# Substitutions in a nanobody against a Pol polyprotein from Elysia marginata

The target was a retrovirus-related Pol polyprotein from Elysia marginata, possibly a single domain of it.

Target sequence: MSYFDPSKPTDIIVDASPCGLGAILTQKGHVICYGSRALTQVESRYSQTEREMLAVVYGVEKFYMYLYGSKFTVTTDHKPLLGIVNSSKPCSTRFERWRLRLMPYEFNLGYSPGKLS

Starting nanobody, numbered sequentially: QVQLVESGGGSVQAGGSLRLSCAASGQTSRIDAMGWFRQAPGKEREGVAALEVDSSNTYYADSVKGRFTVSLDNAKNTVYLQMNSLKPEDTALYYCAAKLFVEDDYGELEPYIYWGQGTQVTVSA

The predicted pose of the binder on its target:
Amino acid sequence: MSYFDPSKPTDIIVDASPCGLGAILTQKGHVICYGSRALTQVESRYSQTEREMLAVVYGVEKFYMYLYGSKFTVTTDHKPLLGIVNSSKPCSTRFERWRLRLMPYEFNLGYSPGKLS
Amino acid sequence: QVQLVESGGGSVQAGGSLRLSCAASGQTSRIDAMGWFRQAPGKEREGVAALEVDSSNTYYADSVKGRFTVSLDNAKNTVYLQMNSLKPEDTALYYCAAKLFVEDDYGELEPYIYWGQGTQVTVSA
Repeated sequence: MSYFDPSKPTDIIVDASPCGLGAILTQKGHVICYGSRALTQVESRYSQTEREMLAVVYGVEKFYMYLYGSKFTVTTDHKPLLGIVNSSKPCSTRFERWRLRLMPYEFNLGYSPGKLS
Repeated sequence: QVQLVESGGGSVQAGGSLRLSCAASGQTSRIDAMGWFRQAPGKEREGVAALEVDSSNTYYADSVKGRFTVSLDNAKNTVYLQMNSLKPEDTALYYCAAKLFVEDDYGELEPYIYWGQGTQVTVSA
């Protein structure tokens, strides 16, 4: 594993499955840290798009102490999230709650096709 | 709930060393990460060092890398900050922080951060 360097670009690669969320903190392709957690009973009933958005929220909040005060990128393999995260339009109450949780952070959401999905 | 009690602050000459301690009590089994922040007069609070409990991965600000070491005693739920080769610019109020993921009213996990009261570190030229 590599050490975190605040002067280098930072990316969080996120993923979701029917049972859990995952996130990998990277800089220039080097893994700094990773995290995973199981979904709660409520979260396990969410749609695929909701679970993928929740993975974004998890990754950002998991790595808070690395990311505070800096701009970073989050990469998802679920393309519909780009429309949801980048839109200023109202969306479902659930997505609005998650957008509010993400408000203190400054990041861009990127898309990369994933083999795992 | 988590309570954090800091100790080990004080005054020291440049080049000296101090060791800060932060003991956590309460719902400590759920702590995801612990770390240290500092705030100097007239400056914004900044992260100094952090440790993720599960992975033992650590983070250090560039300004303290190689001089400060964060460590955890899981048995005592105590995080330490060993500060070596101290400089006058390290003078600040140092805060311990603990991050937990807790279930909210919607049945979702959400981070919650507990803060200590702060301990003063003063480094004389």

All structures and outcomes were computed, not measured, by predicting each complex and evaluating its interface.

## Trial 1: F101->M + Y106->H

In the binder's CDR3, F101 lay against the target's helical residues Y58, E61 and K62, and Y106 against target R97. The variant came out far behind the starting design in the prediction. It had no reliable binding arrangement, perhaps because the smaller side chains covered these surfaces poorly.

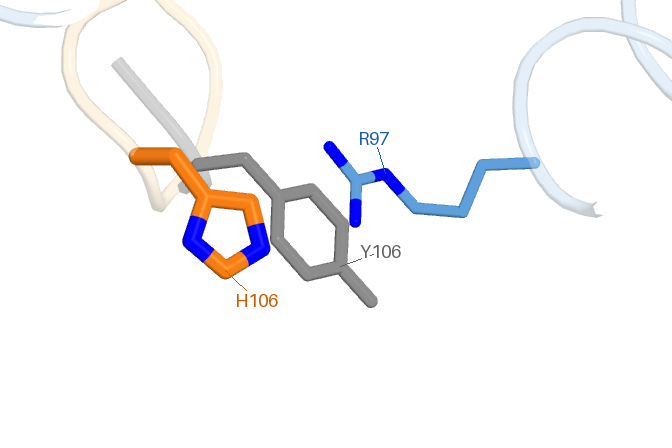
Y106->H overlaid on the earlier pose near target R97, with the old side chain gray, the new one orange and target residues blue. Throughout, dashed lines are the polar contacts of just the one model drawn; some don't hold up in repeat predictions, and the text doesn't count them.

## Trial 2: M34->Y + N57->M

Binder M34, in CDR1, had no persistent target contact, while N57, in CDR2, grazed target M1, I32, C33 and Y66. The calculation favored this pair, which became the working design.

M57 packed against target I32, C33 and Y66, Y34 brushed target M65, and binder Y59 gained contact with target P6. Methionine probably suited this nonpolar patch better than asparagine, although neither substitution was tested alone.

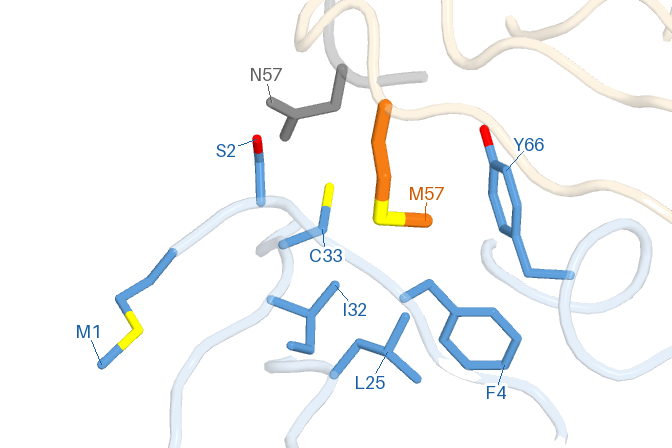
N57->M beside target M1, I32, C33 and Y66.

## Trial 3: E108->T + P111->D

In CDR3, binder E108 packed against target E43, hydrogen-bonded to Y46 and W98, and formed salt bridges with R97 and R101. Binder P111 rested on target E61. The calculation strongly disfavored the variant and found no dependable pose. Threonine lacks glutamate's reach and charge, and aspartate may have been repelled by target E61.

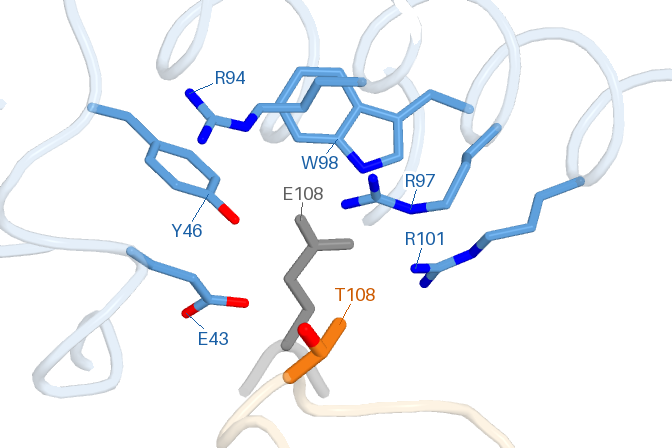
E108->T overlaid on the earlier pose among target E43, Y46, R97, W98 and R101.

## Trial 4: L100->E + E103->L + L109->Y + P111->L

Of these CDR3 residues, L100 and E103 had no lasting target contact. L109 lay against target R37 and T40, its backbone hydrogen-bonding to E43 and R101, and P111 met target E61. The variant was predicted to bind more tightly and became the working design.

Y109 preserved the leucine's contacts, L111 reached target Y64 as well as E61, L103 grazed target T40, and E100 remained uninvolved. Binder K99 gained packing on target M65 but approached the like-charged K62 and lost its hydrogen bond to the E61 backbone. Binder E110 lost a salt bridge to target R101. The added nonpolar contact may have outweighed these costs.

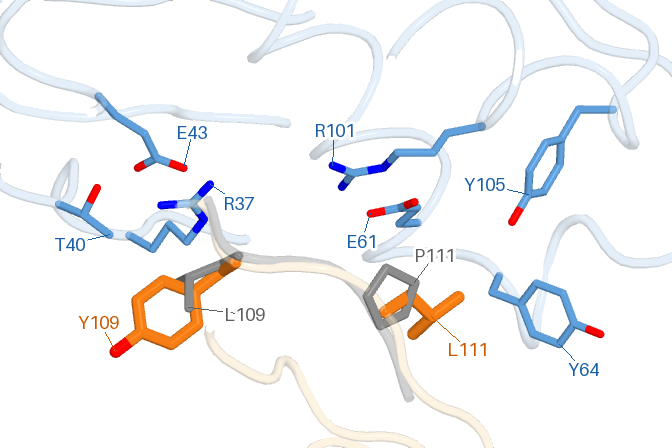
L109->Y + P111->L with target R37, T40, E43, E61, Y64 and R101.

## Trial 5: G35->Y + E52->D + Y59->K + Y106->K

Binder G35, in CDR1, grazed target M65. In CDR2, E52 formed a salt bridge with target K62 and touched Y66, while Y59 covered target F4, P6 and Y66. Y106 met target R97. The prediction put this variant far behind.

The shorter D52 lost the salt bridge, and K59 left the aromatic patch for target M65. Y35 reached target Y64 and K106 stayed against R97, but binder F37 and K99 lost their packing on target M65. Disruption of several established contacts probably explained the decline.

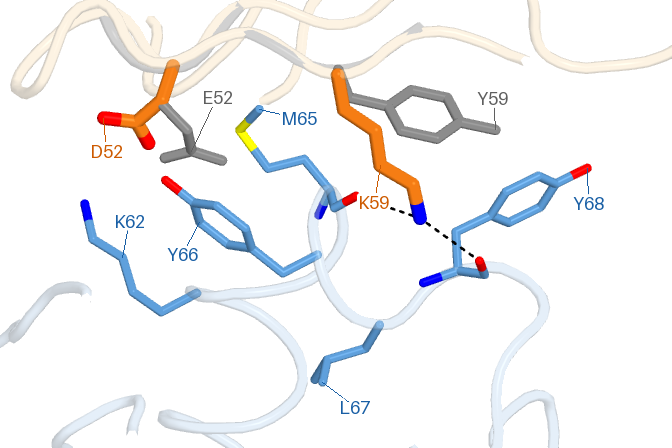
Y59->K + E52->D near target K62, M65 and Y66, with the old binder overlaid on the new pose.

## Trial 6: K99->S + I113->V

In CDR3, binder K99 packed on target M65 and hydrogen-bonded to the backbone of K62, close to that residue's positive charge. Binder I113 lay against target Y64. This pair was strongly disfavored by the calculation. No trustworthy pose emerged to show why.

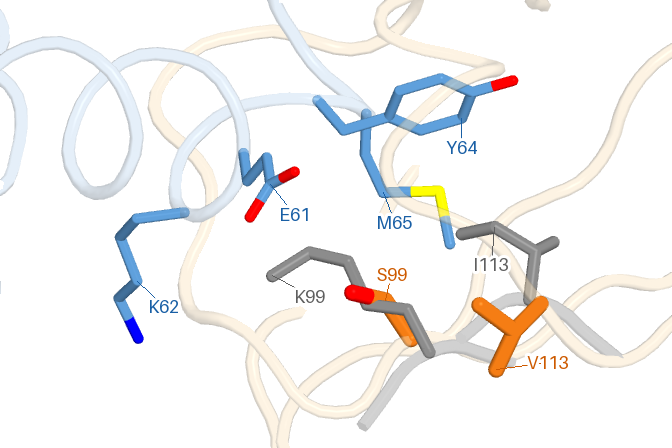
K99->S + I113->V overlaid on the earlier pose near target E61, K62, Y64 and M65.

## Trial 7: M57->P + I113->V

Binder M57 contacted I32 and C33 on a target strand, and I113 contacted target Y64. Predicted binding was much weaker, with no well-defined arrangement. Proline restricts the backbone and may have distorted CDR2, but its effect could not be separated from that of valine.

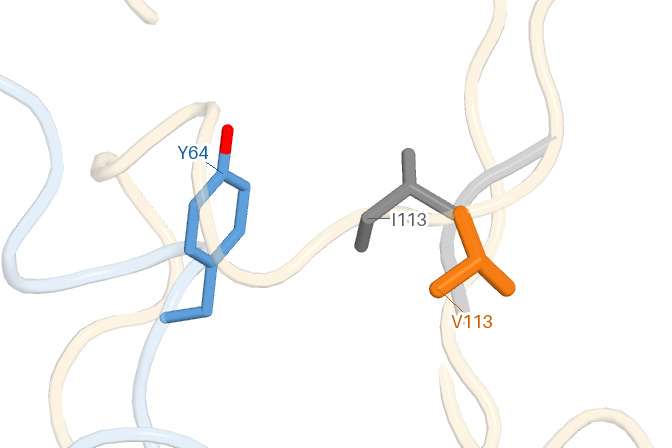
I113->V overlaid on the earlier pose beside target Y64.

## Trial 8: M57->I + E110->W

Binder M57 lay across target I32 and C33, while E110, in CDR3, rested against target R101. The variant came out behind in the prediction. I57 packed only on C33, and W110 still met R101. Isoleucine's shorter reach or the loss of negative charge beside the arginine may have been responsible.

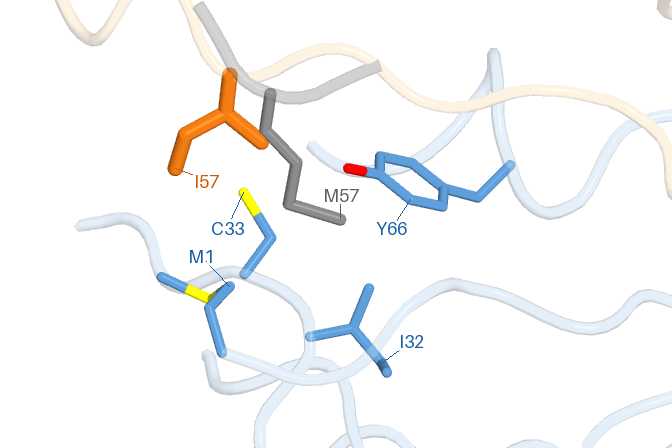
M57->I near target M1, I32, C33 and Y66.

## Trial 9: D32->P + K99->N + E108->V

Binder D32, in CDR1, formed a salt bridge with target K62. K99 contacted target K62 and M65, and E108 held its polar network with target Y46, R97, W98 and R101. The variant fell far behind in the prediction, and its placement was uncertain. Removing acidic partners from two separate basic sites was a plausible cause.

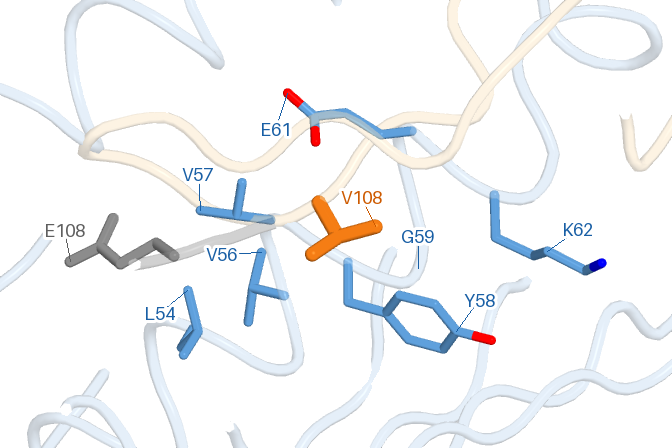
E108->V overlaid on the earlier pose, with target Y58, E61 and K62 among the residues drawn.

## Trial 10: M57->I + F101->Y

Binder M57 touched target I32 and C33, and F101 spanned target Y58, E61 and K62. The calculation disfavored these substitutions by a large margin.

I57 now met target M1, C33 and Y66. Y101 hydrogen-bonded to the target K62 backbone but packed only on Y58, and binder L111 lost target Y64. Accommodating the hydroxyl may have shifted CDR3, costing more in packing than the hydrogen bond returned.

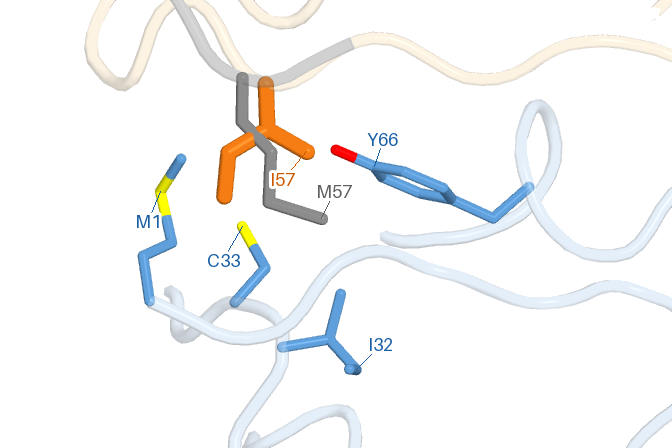
M57->I with target M1, I32, C33 and Y66.

## Trial 11: G35->L + D104->L + G107->V

Binder G35 lightly touched target M65. In CDR3, D104 grazed target R101, and the G107 backbone hydrogen-bonded to target T40. The variant was predicted to bind far more weakly and had no reliable pose. Glycine permits tight spaces and unusual backbone angles, so either glycine replacement could have introduced strain.

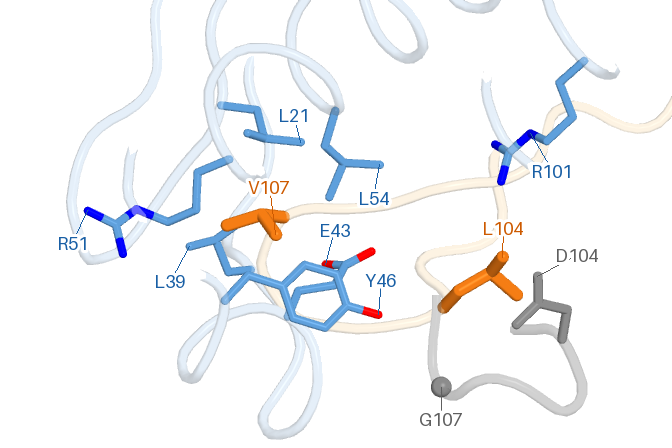
G107->V + D104->L overlaid on the earlier pose near target E43, Y46 and R101.

## Trial 12: K99->S + Y112->K + I113->V

Binder K99 sat against target K62 and M65, I113 met target Y64, and Y112, also in CDR3, had no persistent target contact. This combination came out ahead in the prediction and became the working design.

S99 only grazed target M65 and removed the like-charge pairing with K62. V113 retained target Y64, and binder A97 gained packing on target M65. Relief of repulsion may have helped, but it could not be the whole explanation, because trial 6 had removed the same lysine. Only Y112->K distinguished the two variants, and K112 made no lasting target contact, so the contacts did not explain the reversal.

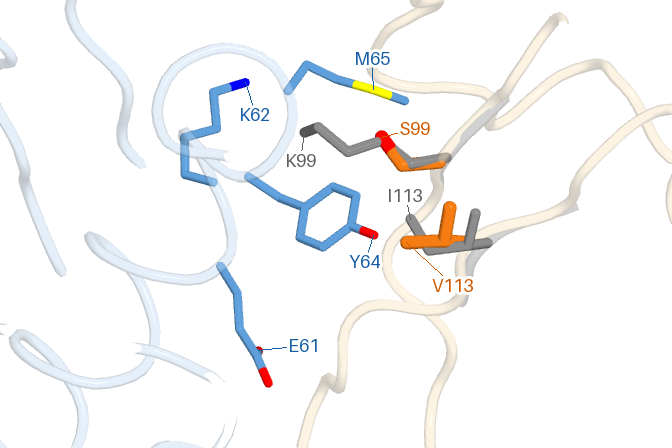
K99->S + I113->V beside target E61, K62, Y64 and M65.

## Trial 13: M57->Y + Y59->A

Binder M57 now packed on target C33 and hydrogen-bonded through its backbone to Y66, while Y59 covered target F4, P6 and Y66. The prediction was about level, and the working design was retained.

Y57 packed on target S2, I32 and C33, hydrogen-bonding to S2 and the I32 backbone. A59 kept only Y66, and binder R45 gained target Y68. The gains may have offset the loss of the ring at 59.

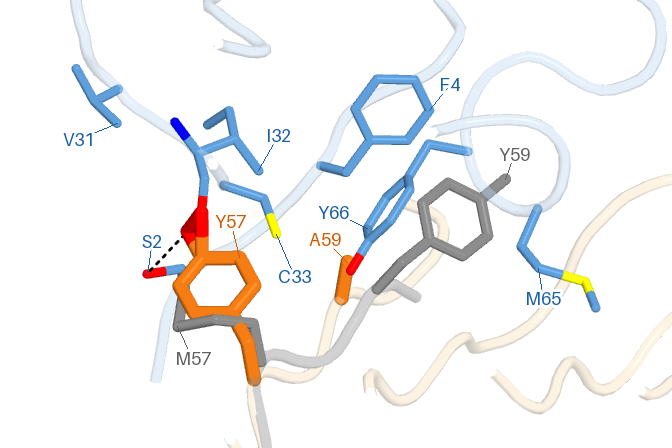
M57->Y + Y59->A among target S2, F4, I32, C33 and Y66.

## Trial 14: F101->T + D104->Y

Binder F101 covered target Y58, E61 and K62, whereas D104 only brushed target R101. The calculation strongly disfavored the pair.

Neither new residue held a target contact. Binder D32 lost its salt bridge to target K62, and Y109 its backbone hydrogen bond to target E43, although E110 regained a salt bridge to target R101. Threonine was probably too small to replace the phenyl ring.

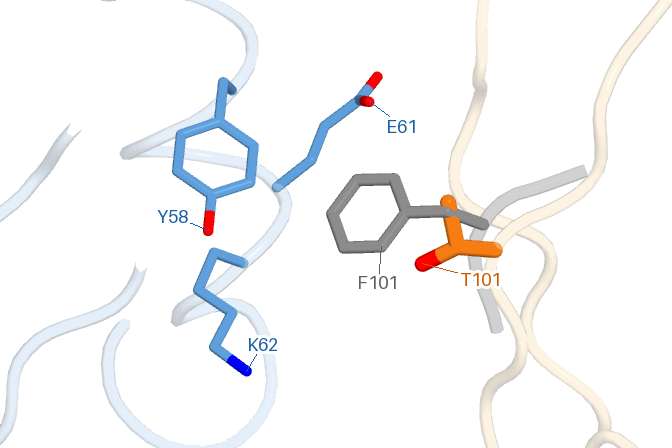
F101->T opposite target Y58, E61 and K62.

## Trial 15: A33->V + D104->S

Binder A33, in CDR1, grazed target M65, and D104 grazed target R101. Predicted binding was essentially unchanged, so the working design stood.

V33 packed on target M65, while S104 had no lasting contact. Binder R45 gained target Y68 and E110 formed a salt bridge with target R101, but D32 lost packing on target K62. These changes apparently balanced.

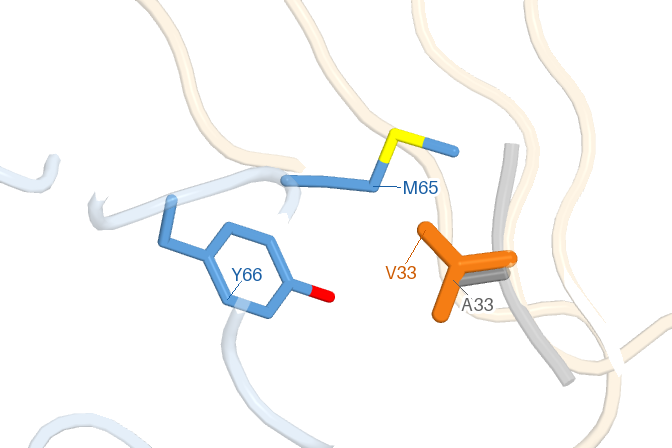
A33->V beside target M65 and Y66.

## The final design

The best design came from trial 12 and carried M34->Y + N57->M + L100->E + E103->L + L109->Y + P111->L + K99->S + Y112->K + I113->V. It came out far ahead of the starting nanobody in the prediction, with a confidently modelled interface.

Final sequence: QVQLVESGGGSVQAGGSLRLSCAASGQTSRIDAYGWFRQAPGKEREGVAALEVDSSMTYYADSVKGRFTVSLDNAKNTVYLQMNSLKPEDTALYYCAASEFVLDDYGEYELKVYWGQGTQVTVSA

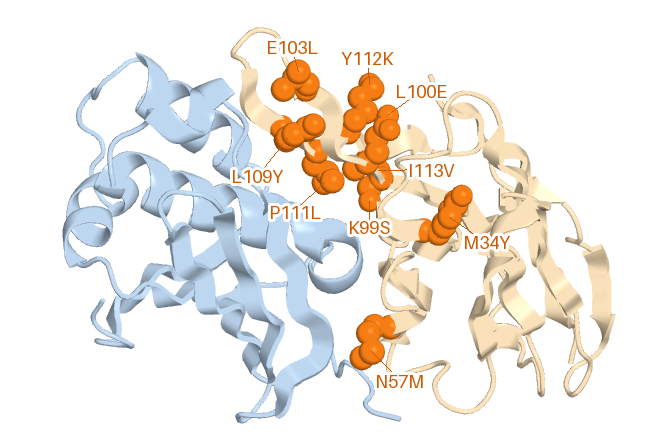
The final complex, with the target pale blue, the binder pale orange and side chains that differ from the start as orange spheres.

## What the target wants from a binder

The predictions favored acidic side chains facing the target's basic sites: binder E108 at target R97 and R101, and binder D32 and E52 at target K62. They also favored a phenyl ring at binder 101 across target Y58, E61 and K62, and a CDR3 backbone at 107 and 109 able to hydrogen-bond to target T40, E43 and R101.

Nonpolar packing completed the modelled interface. Binder F37, A50 and A97 met target M65, while L111 and V113 met target Y64. Position 57 suited methionine near target C33, with Y59 covering target F4, P6 and Y66, although Y57 with A59 did about as well.

The calculation disfavored variants that removed the charge at binder 108, replaced F101, enlarged G35 or G107, or placed proline or isoleucine at 57. Each of these substitutions came with others, so the warnings apply most firmly to the combinations tested.